# Nanobody replacements at the interface with a DUF6894 family protein

The target is a DUF6894 family protein from Bradyrhizobium sp. CCGB12.

Target sequence: MARHERIRVPLDSREMAMPEPPAPLPVFPGMTFFHFDLYDGNEDHTDEDGNDLPDVPAARRLAIEALGQMIIDAGVKDQHGLKAVTVRDARGEVLRVSANIIVSTP

Starting nanobody, numbered sequentially along the chain: EVQLQASGGGLVQAGGSLRLSCAASRSFLTRADRGWYRQAPGKQRELVASISSGGSTNYPDSVKGRFAISRDNAENTVYLQMNSLKPEDTAVYYCNTELVGVISFWGQGTQVTVSS

Co-folded model of the target and the binder:
Amino acid sequence: MARHERIRVPLDSREMAMPEPPAPLPVFPGMTFFHFDLYDGNEDHTDEDGNDLPDVPAARRLAIEALGQMIIDAGVKDQHGLKAVTVRDARGEVLRVSANIIVSTP
Amino acid sequence: EVQLQASGGGLVQAGGSLRLSCAASRSFLTRADRGWYRQAPGKQRELVASISSGGSTNYPDSVKGRFAISRDNAENTVYLQMNSLKPEDTAVYYCNTELVGVISFWGQGTQVTVSS
């Protein structure tokens, strides 16, 4: 699973007990480093690795796609409630996409 | 917290077989891309096998024909069948799940040691 140069720059080559990214790298020209945190209604997942992407719209599109996958999995497991993806950069939260699955019966 | 628990490692003679398994703790990852990586001391971590949500598999030449990845979505588990093991397969093996190509989840490693 290749990441922009972070994998080619051995970010954990000396220790592999738990995969962790190193401290955030400087952004490359034309790219911004983003993290995608997930909330599935029960537990959070903090994205420690991060990724370089061209801009906020690119990150937004992937956040929406990730949310869609969580909704599909929720349907398979008959899970309801709030699902969310939060996008962060070096300054903090950039955006958040969410959906709330509510089942109403007459 | 999402957890990936890898198991099945151990010591085996050259030519032998092992089957690794990796269970995911959250069901929303069952349709994600899954993979196995390995790292030997002093070497970079390398992909060993991947399987997409649609079931497509990929292997580097070093293991192609000897290793087989499979998934059981009902059990949130991915497997690596390793056959015809060689001493150079000795490494810590890690499982990985990647959501939408950008969100990685990593498991704890399991040691595989192949003796002559």

Every structure and binding outcome here is a computational prediction, and none comes from an assay.

## CDR1 and CDR3 against the helical face

Round 1 tries S27Q in the binder's CDR1, where the serine rests against the target's K77. The variant is predicted to engage the target less strongly than the incumbent, which for now is the starting design. It has no reliable pose, so the reason is unclear, and S27 stays.

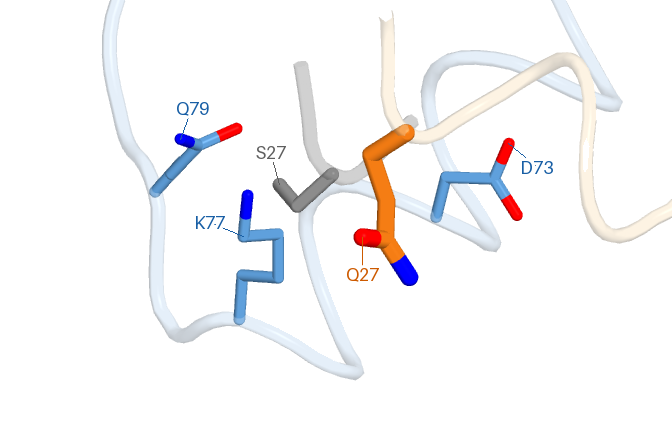
Binder replacement S27Q near the target's D73, K77 and Q79, with the old side chain gray, the new one orange and target residues blue. Throughout, dashed lines are the polar contacts of just the one model drawn; the text counts only contacts that most of the models share.

Round 2 makes V100L in CDR3, where the valine lies against the target's helical E65 and A66. The variant's predicted engagement fades. The complex is too uncertain to show what the leucine touches or why it falls short in this background.

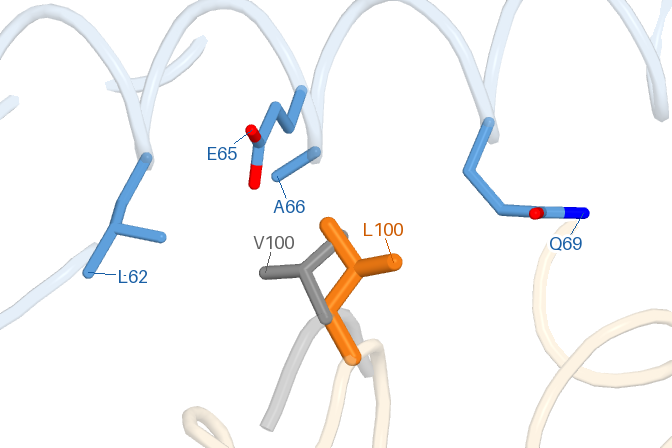
V100L beside the target's L62, E65, A66 and Q69.

Round 3 pairs L99T/I103G in CDR3. The binder's L99 contacts the target's Q69, and I103 sits on the strand residues F36 and L38. With both replacements in place, the binder is predicted to bind worse than the incumbent. No dependable pose emerges. Both changes remove nonpolar surface, and glycine adds flexibility, but neither can be blamed separately.

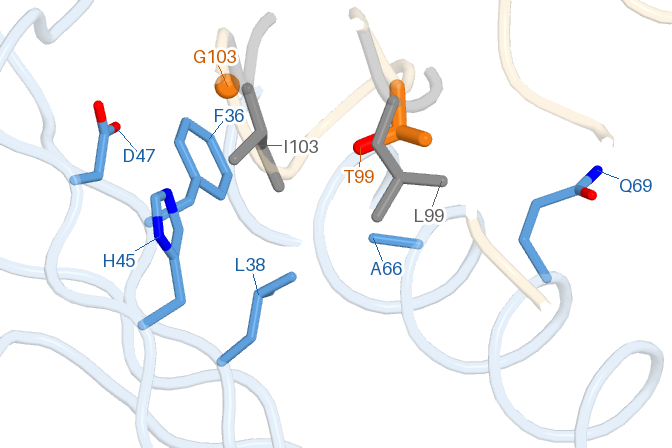
L99T/I103G laid onto the earlier design's pose, with target F36, L38, H45, D47, A66 and Q69.

Round 4 tests S27Q/V100S, changing the binder's contacts with target K77 and with E65 and A66, respectively. Introducing the pair is predicted to lower binding, and the placement is again uncertain. Serine offers the helix less nonpolar surface than valine, but S27Q is unfavorable alone, so the effect of V100S is unresolved.

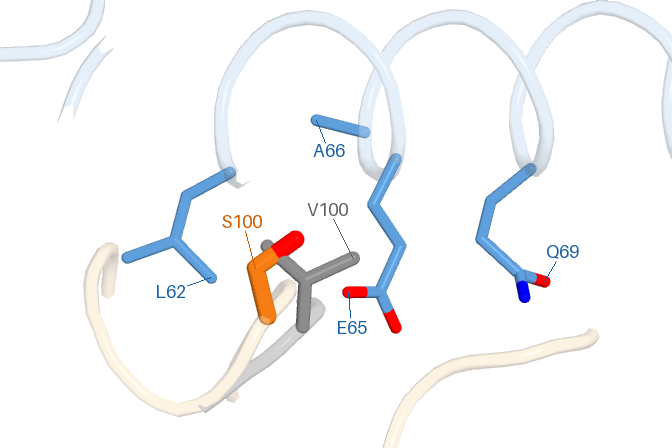
V100S laid onto the earlier design's pose, with target L62, E65, A66 and Q69.

## The CDR flanks and the acidic target loop

Round 5 makes R34V/E98R, in CDR1 and CDR3. Neither original residue has a steady target contact. Introduced into the binder, the pair gives a compromised predicted affinity, with no trustworthy pose. Changing these charges might disturb the binder's own loops, though the contacts offer no explanation.

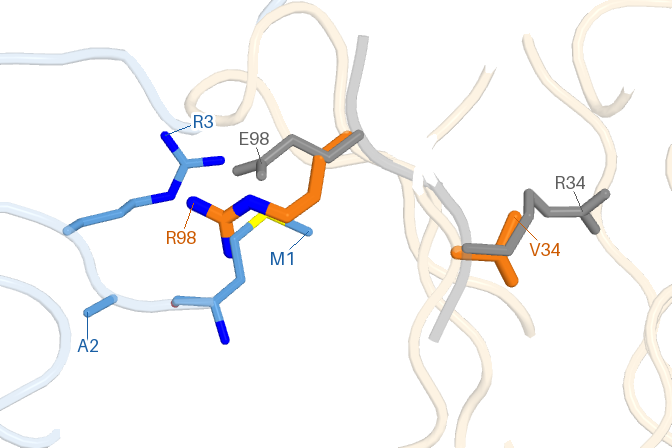
R34V/E98R laid onto the earlier design's pose, with target M1, A2 and R3.

Round 6 tries S27D/F105D. The binder's S27 touches target K77, while F105 in CDR3 leans on H45. Compared with the incumbent, the variant's predicted binding is worse, and it cannot be placed with confidence. Losing an aromatic ring could hurt, as could adding negative charge near a target loop rich in aspartate and glutamate. The starting design remains the incumbent.

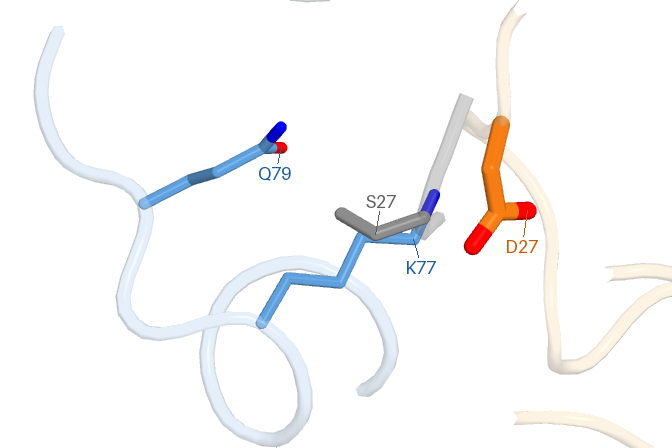
S27D beside the target's K77 and Q79.

Round 7 makes R26G/R31Q in CDR1. The binder's R26 forms salt bridges with the target's D40 and E43, and R31 lies against D73. The variant is predicted to engage the target more strongly than the incumbent, and both replacements are carried forward.

The pose shifts. G26 only grazes the target's D40, H45 and K77, while Q31 settles against Q69 and I72. The binder's F28 trades D40 and D73 for H45, T30 gains a backbone hydrogen bond to D73, and V102 leaves F36. Exposed salt bridges often contribute little because water competes for the charges, and glycine may let CDR1 take a better-fitting shape. Neither replacement is tested alone, so the credit belongs to the pair.

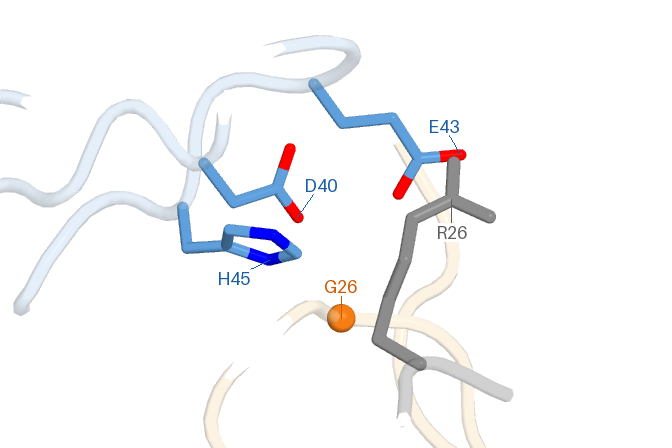
R26G beside the target's D40, E43 and H45.

Round 8 tests G35D at the end of CDR1, where the glycine has no steady target contact. The variant's predicted engagement weakens, so G35 stays. The aspartate finds no steady partner either, although the pose moves and the binder's S27 gains a hydrogen bond to target D40. The contacts do not explain the loss. One possibility is that a charged side chain fits poorly into the nanobody's own fold here.

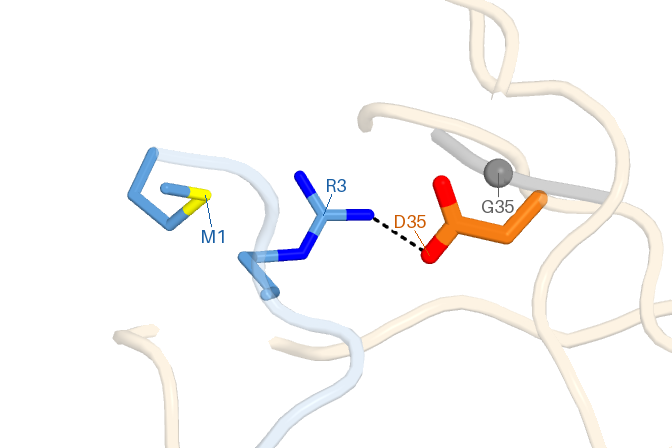
G35D with the target's M1 and R3.

## CDR3 at the strand and CDR1 at the helix

Round 9 tries V102M in CDR3, where the valine touches the target's strand residue N51 and helix residue L62. With V102M in place, the binder is expected to bind better, and this variant becomes the incumbent.

M102 keeps both partners and makes a backbone hydrogen bond to N51. Methionine is longer and more flexible than valine, so it may fit the space between strand and helix more comfortably. The gain may also come partly from CDR1. In the shifted pose, the binder's S27 hydrogen bonds to D40, the F28 backbone bonds to K77, and L29 reaches M70, although T30 loses a hydrogen bond to D73.

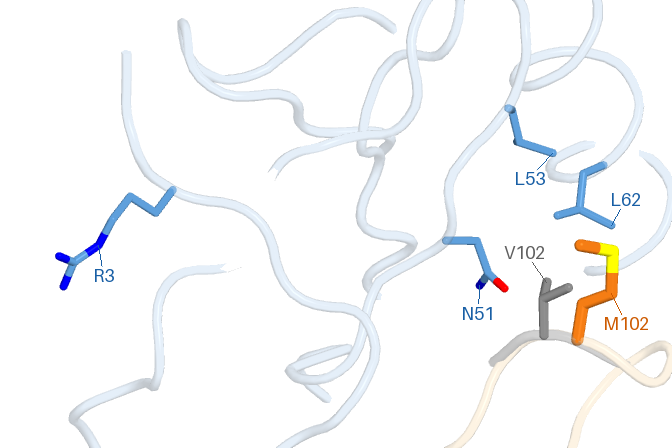
V102M among the target's R3, N51, L53 and L62.

Round 10 combines L29F/Q31R in CDR1. The binder's L29 rests on target M70 and D73, while Q31 touches D73 and V76 and bonds to D73 through the backbone. Introducing the pair is predicted to lower binding sharply.

F29 turns to H45, with a backbone hydrogen bond to D73, and R31 lies against Q69 and I72. The binder gains hydrogen bonds from S25 to E43 and S27 to Q79, but loses those from S27 to D40 and from F28 and T30 to K77. The bulkier pair seems to unseat CDR1, though this round cannot divide the blame.

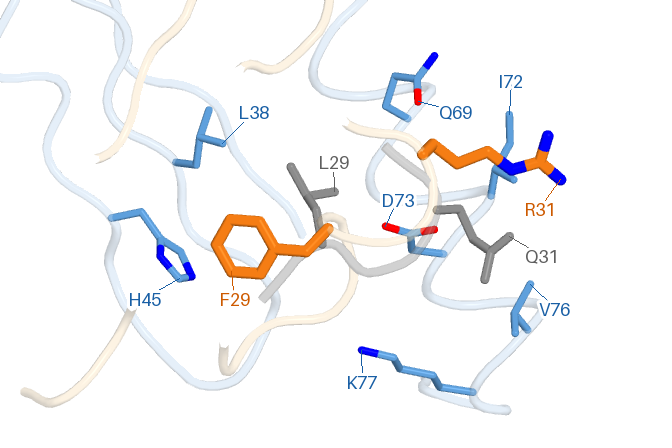
L29F/Q31R with the target's L38, H45, Q69, I72, D73, V76 and K77.

Round 11 makes G26W/F28L. Both original CDR1 residues form backbone hydrogen bonds to target K77, and F28 also lies on H45. Together the replacements give a severely compromised predicted affinity.

W26 now occupies H45, and L28 moves to M70. The binder's L29 loses M70 and D73, and S27 loses its bond to D40. New contacts elsewhere in CDR1 evidently do not compensate. The tryptophan may displace its neighbors, or the loop may need glycine's flexibility or the F28 ring. The incumbent is unchanged.

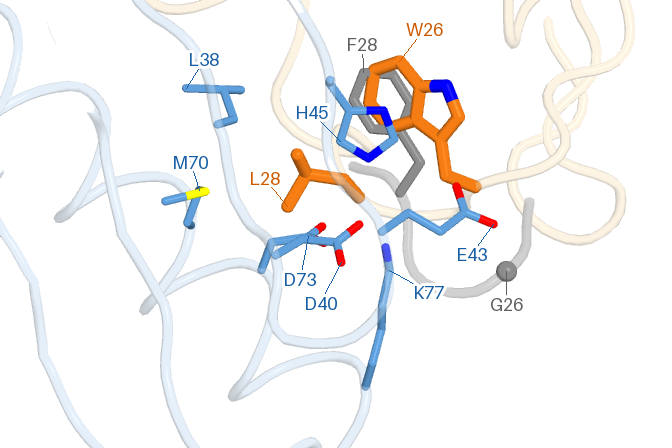
G26W/F28L with the target's L38, D40, E43, H45, M70, D73 and K77.

## The H45 and M70 patches

Round 12 tests F105V in CDR3. In the incumbent, the phenylalanine spreads across the target's L38, H45, T46 and D47. Against that design, predicted binding is far worse, and no reliable pose is found. Valine is still hydrophobic, but it is probably too short to cover a patch that a flat ring spans.

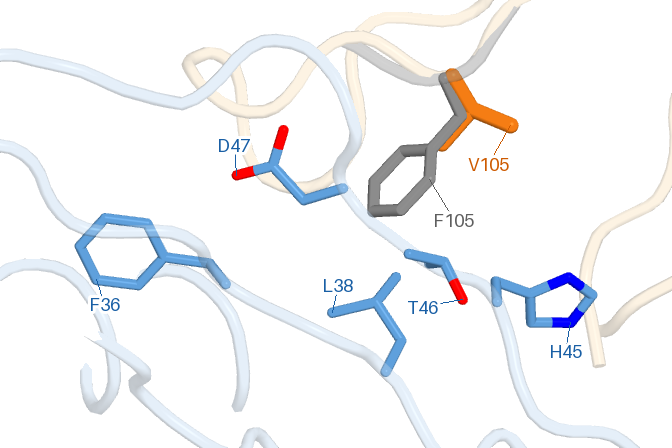
F105V laid onto the earlier design's pose, with target F36, L38, H45, T46 and D47.

Round 13 tries L29H, replacing the CDR1 leucine that contacts target M70 and D73. The variant is predicted to engage the target less strongly than the incumbent.

H29 loses M70 and only brushes D73. The binder's S27 rearranges its bonding to D40 and S25 gains a bond to E43, while F28 and T30 lose their hydrogen bonds to K77. A polar, rigid ring is probably a poor substitute for an aliphatic side chain against methionine, so L29 stays.

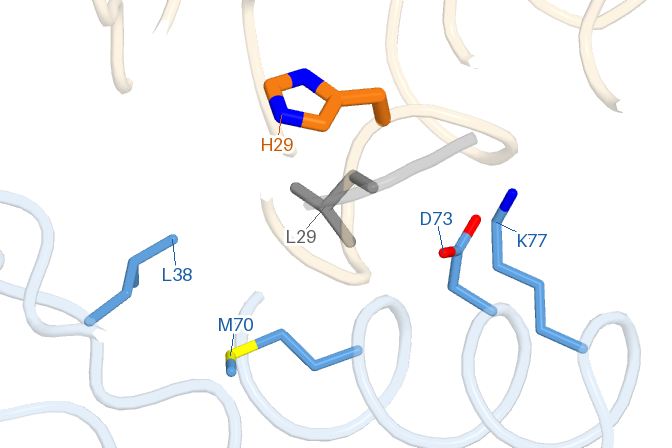
L29H beside the target's L38, M70, D73 and K77.

Round 14 makes F105Y, adding a hydroxyl to the ring that covers target L38, H45, T46 and D47. The variant's predicted engagement falls steeply.

Y105 keeps those partners and even adds a hydrogen bond to the backbone of F36. However, the pose shifts, the binder's F28 and T30 lose their bonds to K77, and L29 leaves D73. Accommodating the hydroxyl may move the whole nanobody enough to loosen CDR1. An extra hydrogen bond in one place can apparently cost more elsewhere, and F105 is retained.

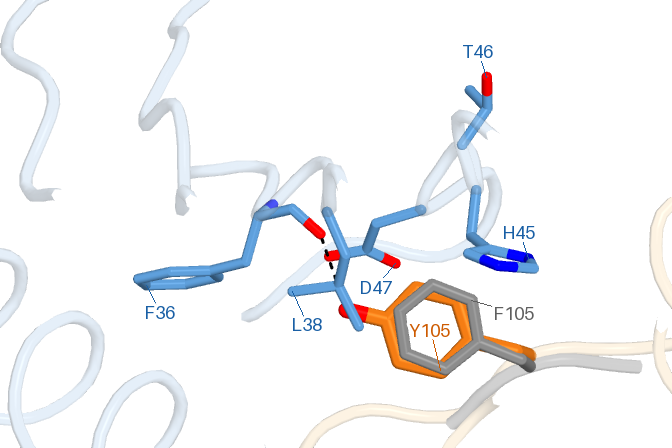
F105Y among the target's F36, L38, H45, T46 and D47.

## Along the helix, from L62 to K77

Round 15 returns to V100L, now in a binder carrying R26G/R31Q/V102M. Here the valine touches target L62, E65 and Q69, with a backbone hydrogen bond to Q69. With V100L in place, the binder is predicted to bind better, and the variant becomes the incumbent.

L100 lies along E65, A66 and Q69, and the binder's L99 loses contact with L38 as the pose adjusts. Leucine may better cover the small alanine and the nonpolar stems of its neighbors. The same replacement is unfavorable in round 2, so any such benefit seems to depend on the pose set up by the intervening changes.

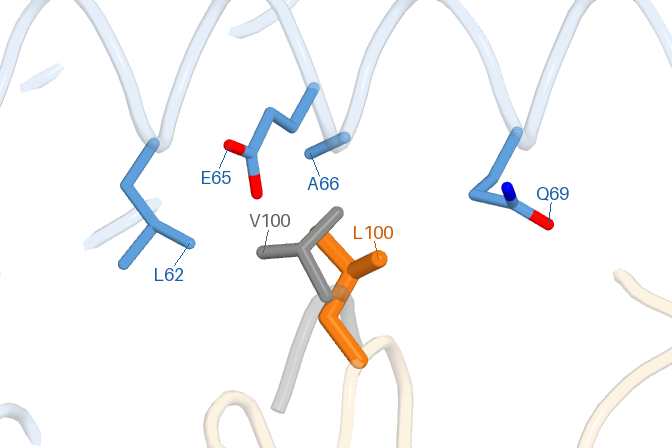
V100L with the target's L62, E65, A66 and Q69.

Round 16 tests L29F alone, at the leucine resting on target M70 and D73. Introducing it is predicted to reduce binding greatly.

F29 keeps M70 but leaves D73 for L38 and H45. The binder's S27 and T30 gain hydrogen bonds to Q79 and D73, respectively, but backbone bonds are lost from G26 to K77 and Q79 and from F28 to D40. The ring appears to pull CDR1 out of register. Together with L29H, this suggests that shape matters here as well as hydrophobicity.

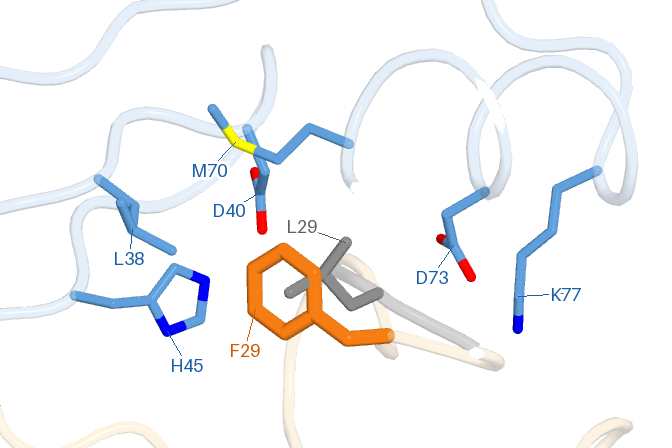
L29F among the target's L38, D40, H45, M70, D73 and K77.

Round 17 tries E98R alone, at a CDR3 glutamate with no steady target contact. The replacement gives a compromised predicted affinity, so E98 stays.

R98 has no steady partner either. In the shifted pose, the binder's G26 loses its bond to Q79, S27 changes how it bonds to D40, and F28 loses its backbone bond to D40 while gaining contact with L38. The effect is probably indirect, perhaps through the way the loops support each other.

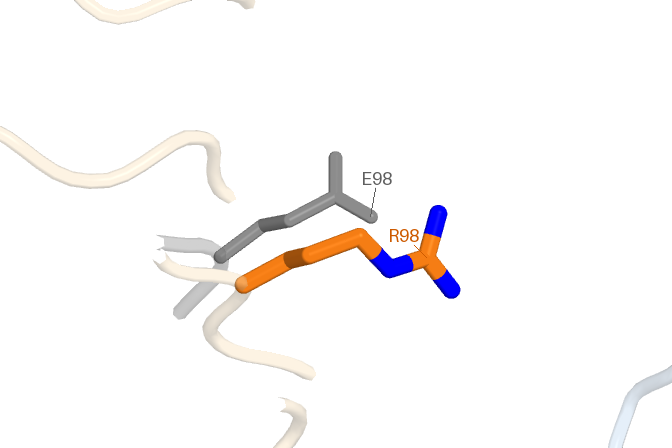
E98R, with no target residue close enough to be drawn.

Round 18 combines S27Q/L29F. The binder's S27 hydrogen bonds to target D40, and L29 contacts M70 and D73. Set against the incumbent, the variant's predicted binding is far worse.

Q27 lies against D40 and Q79, with a backbone bond to D40, and F29 sits on L38 and M70. Despite gains at the binder's T30, Q31 and L100, backbone bonds are lost from G26 to Q79 and from F28 to D40 and K77. L29F alone causes a similar disruption and may account for this one, and S27Q does not rescue it.

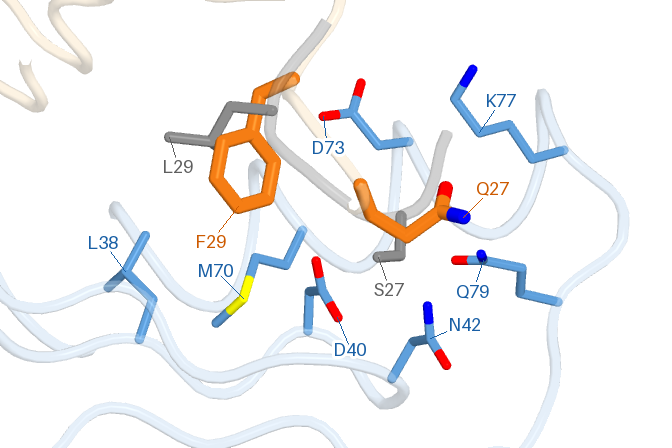
S27Q/L29F with the old binder laid onto the new pose, showing target L38, D40, N42, M70, D73, K77 and Q79.

## The whole interface

The best design overall is the round 15 variant, carrying R26G/R31Q/V100L/V102M. It has a confidently modelled interface and is predicted to bind far better than the starting nanobody.

Final sequence: EVQLQASGGGLVQAGGSLRLSCAASGSFLTQADRGWYRQAPGKQRELVASISSGGSTNYPDSVKGRFAISRDNAENTVYLQMNSLKPEDTAVYYCNTELLGMISFWGQGTQVTVSS

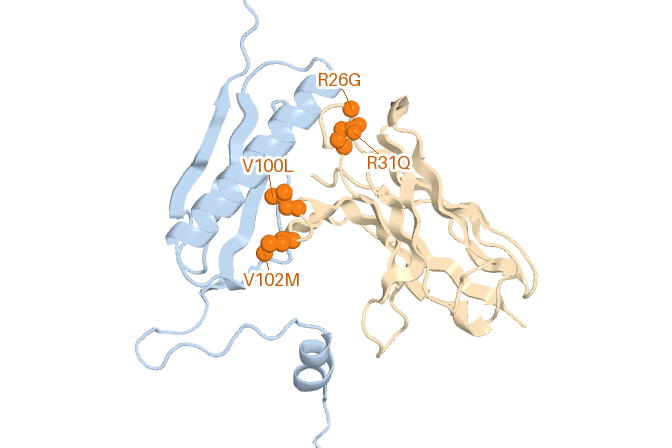
The whole final complex, with the target pale blue, the binder pale orange and side chains that differ from the start shown as orange spheres.

In CDR1, the predictions favor a loop that hydrogen bonds to the target's D40, D73, K77 and Q79, largely through its backbone. Glycine at binder position 26 and glutamine at 31 are favored as a pair over the original arginines. A small serine at 27 serves D40, F28 covers H45, aliphatic L29 fits against M70 and D73, and T30 bonds to D73 and K77.

In CDR3, they favor nonpolar side chains of the right shape. L99 and, in this background, L100 cover the helix around A66 and Q69. Flexible M102 spans N51 and L62, I103 meets F36, D47 and L62, and phenylalanine at 105 covers L38 and H45 through D47. The framework adds hydrogen bonds from Q3 to the D44 backbone and from W106 to D49.

The predictions argue against rings at binder position 29, valine or tyrosine at 105, glutamine at 27, and the charge changes G35D and E98R just outside the interface. Above all, they disfavor gaining a local contact at the expense of CDR1's hydrogen bonds to the target.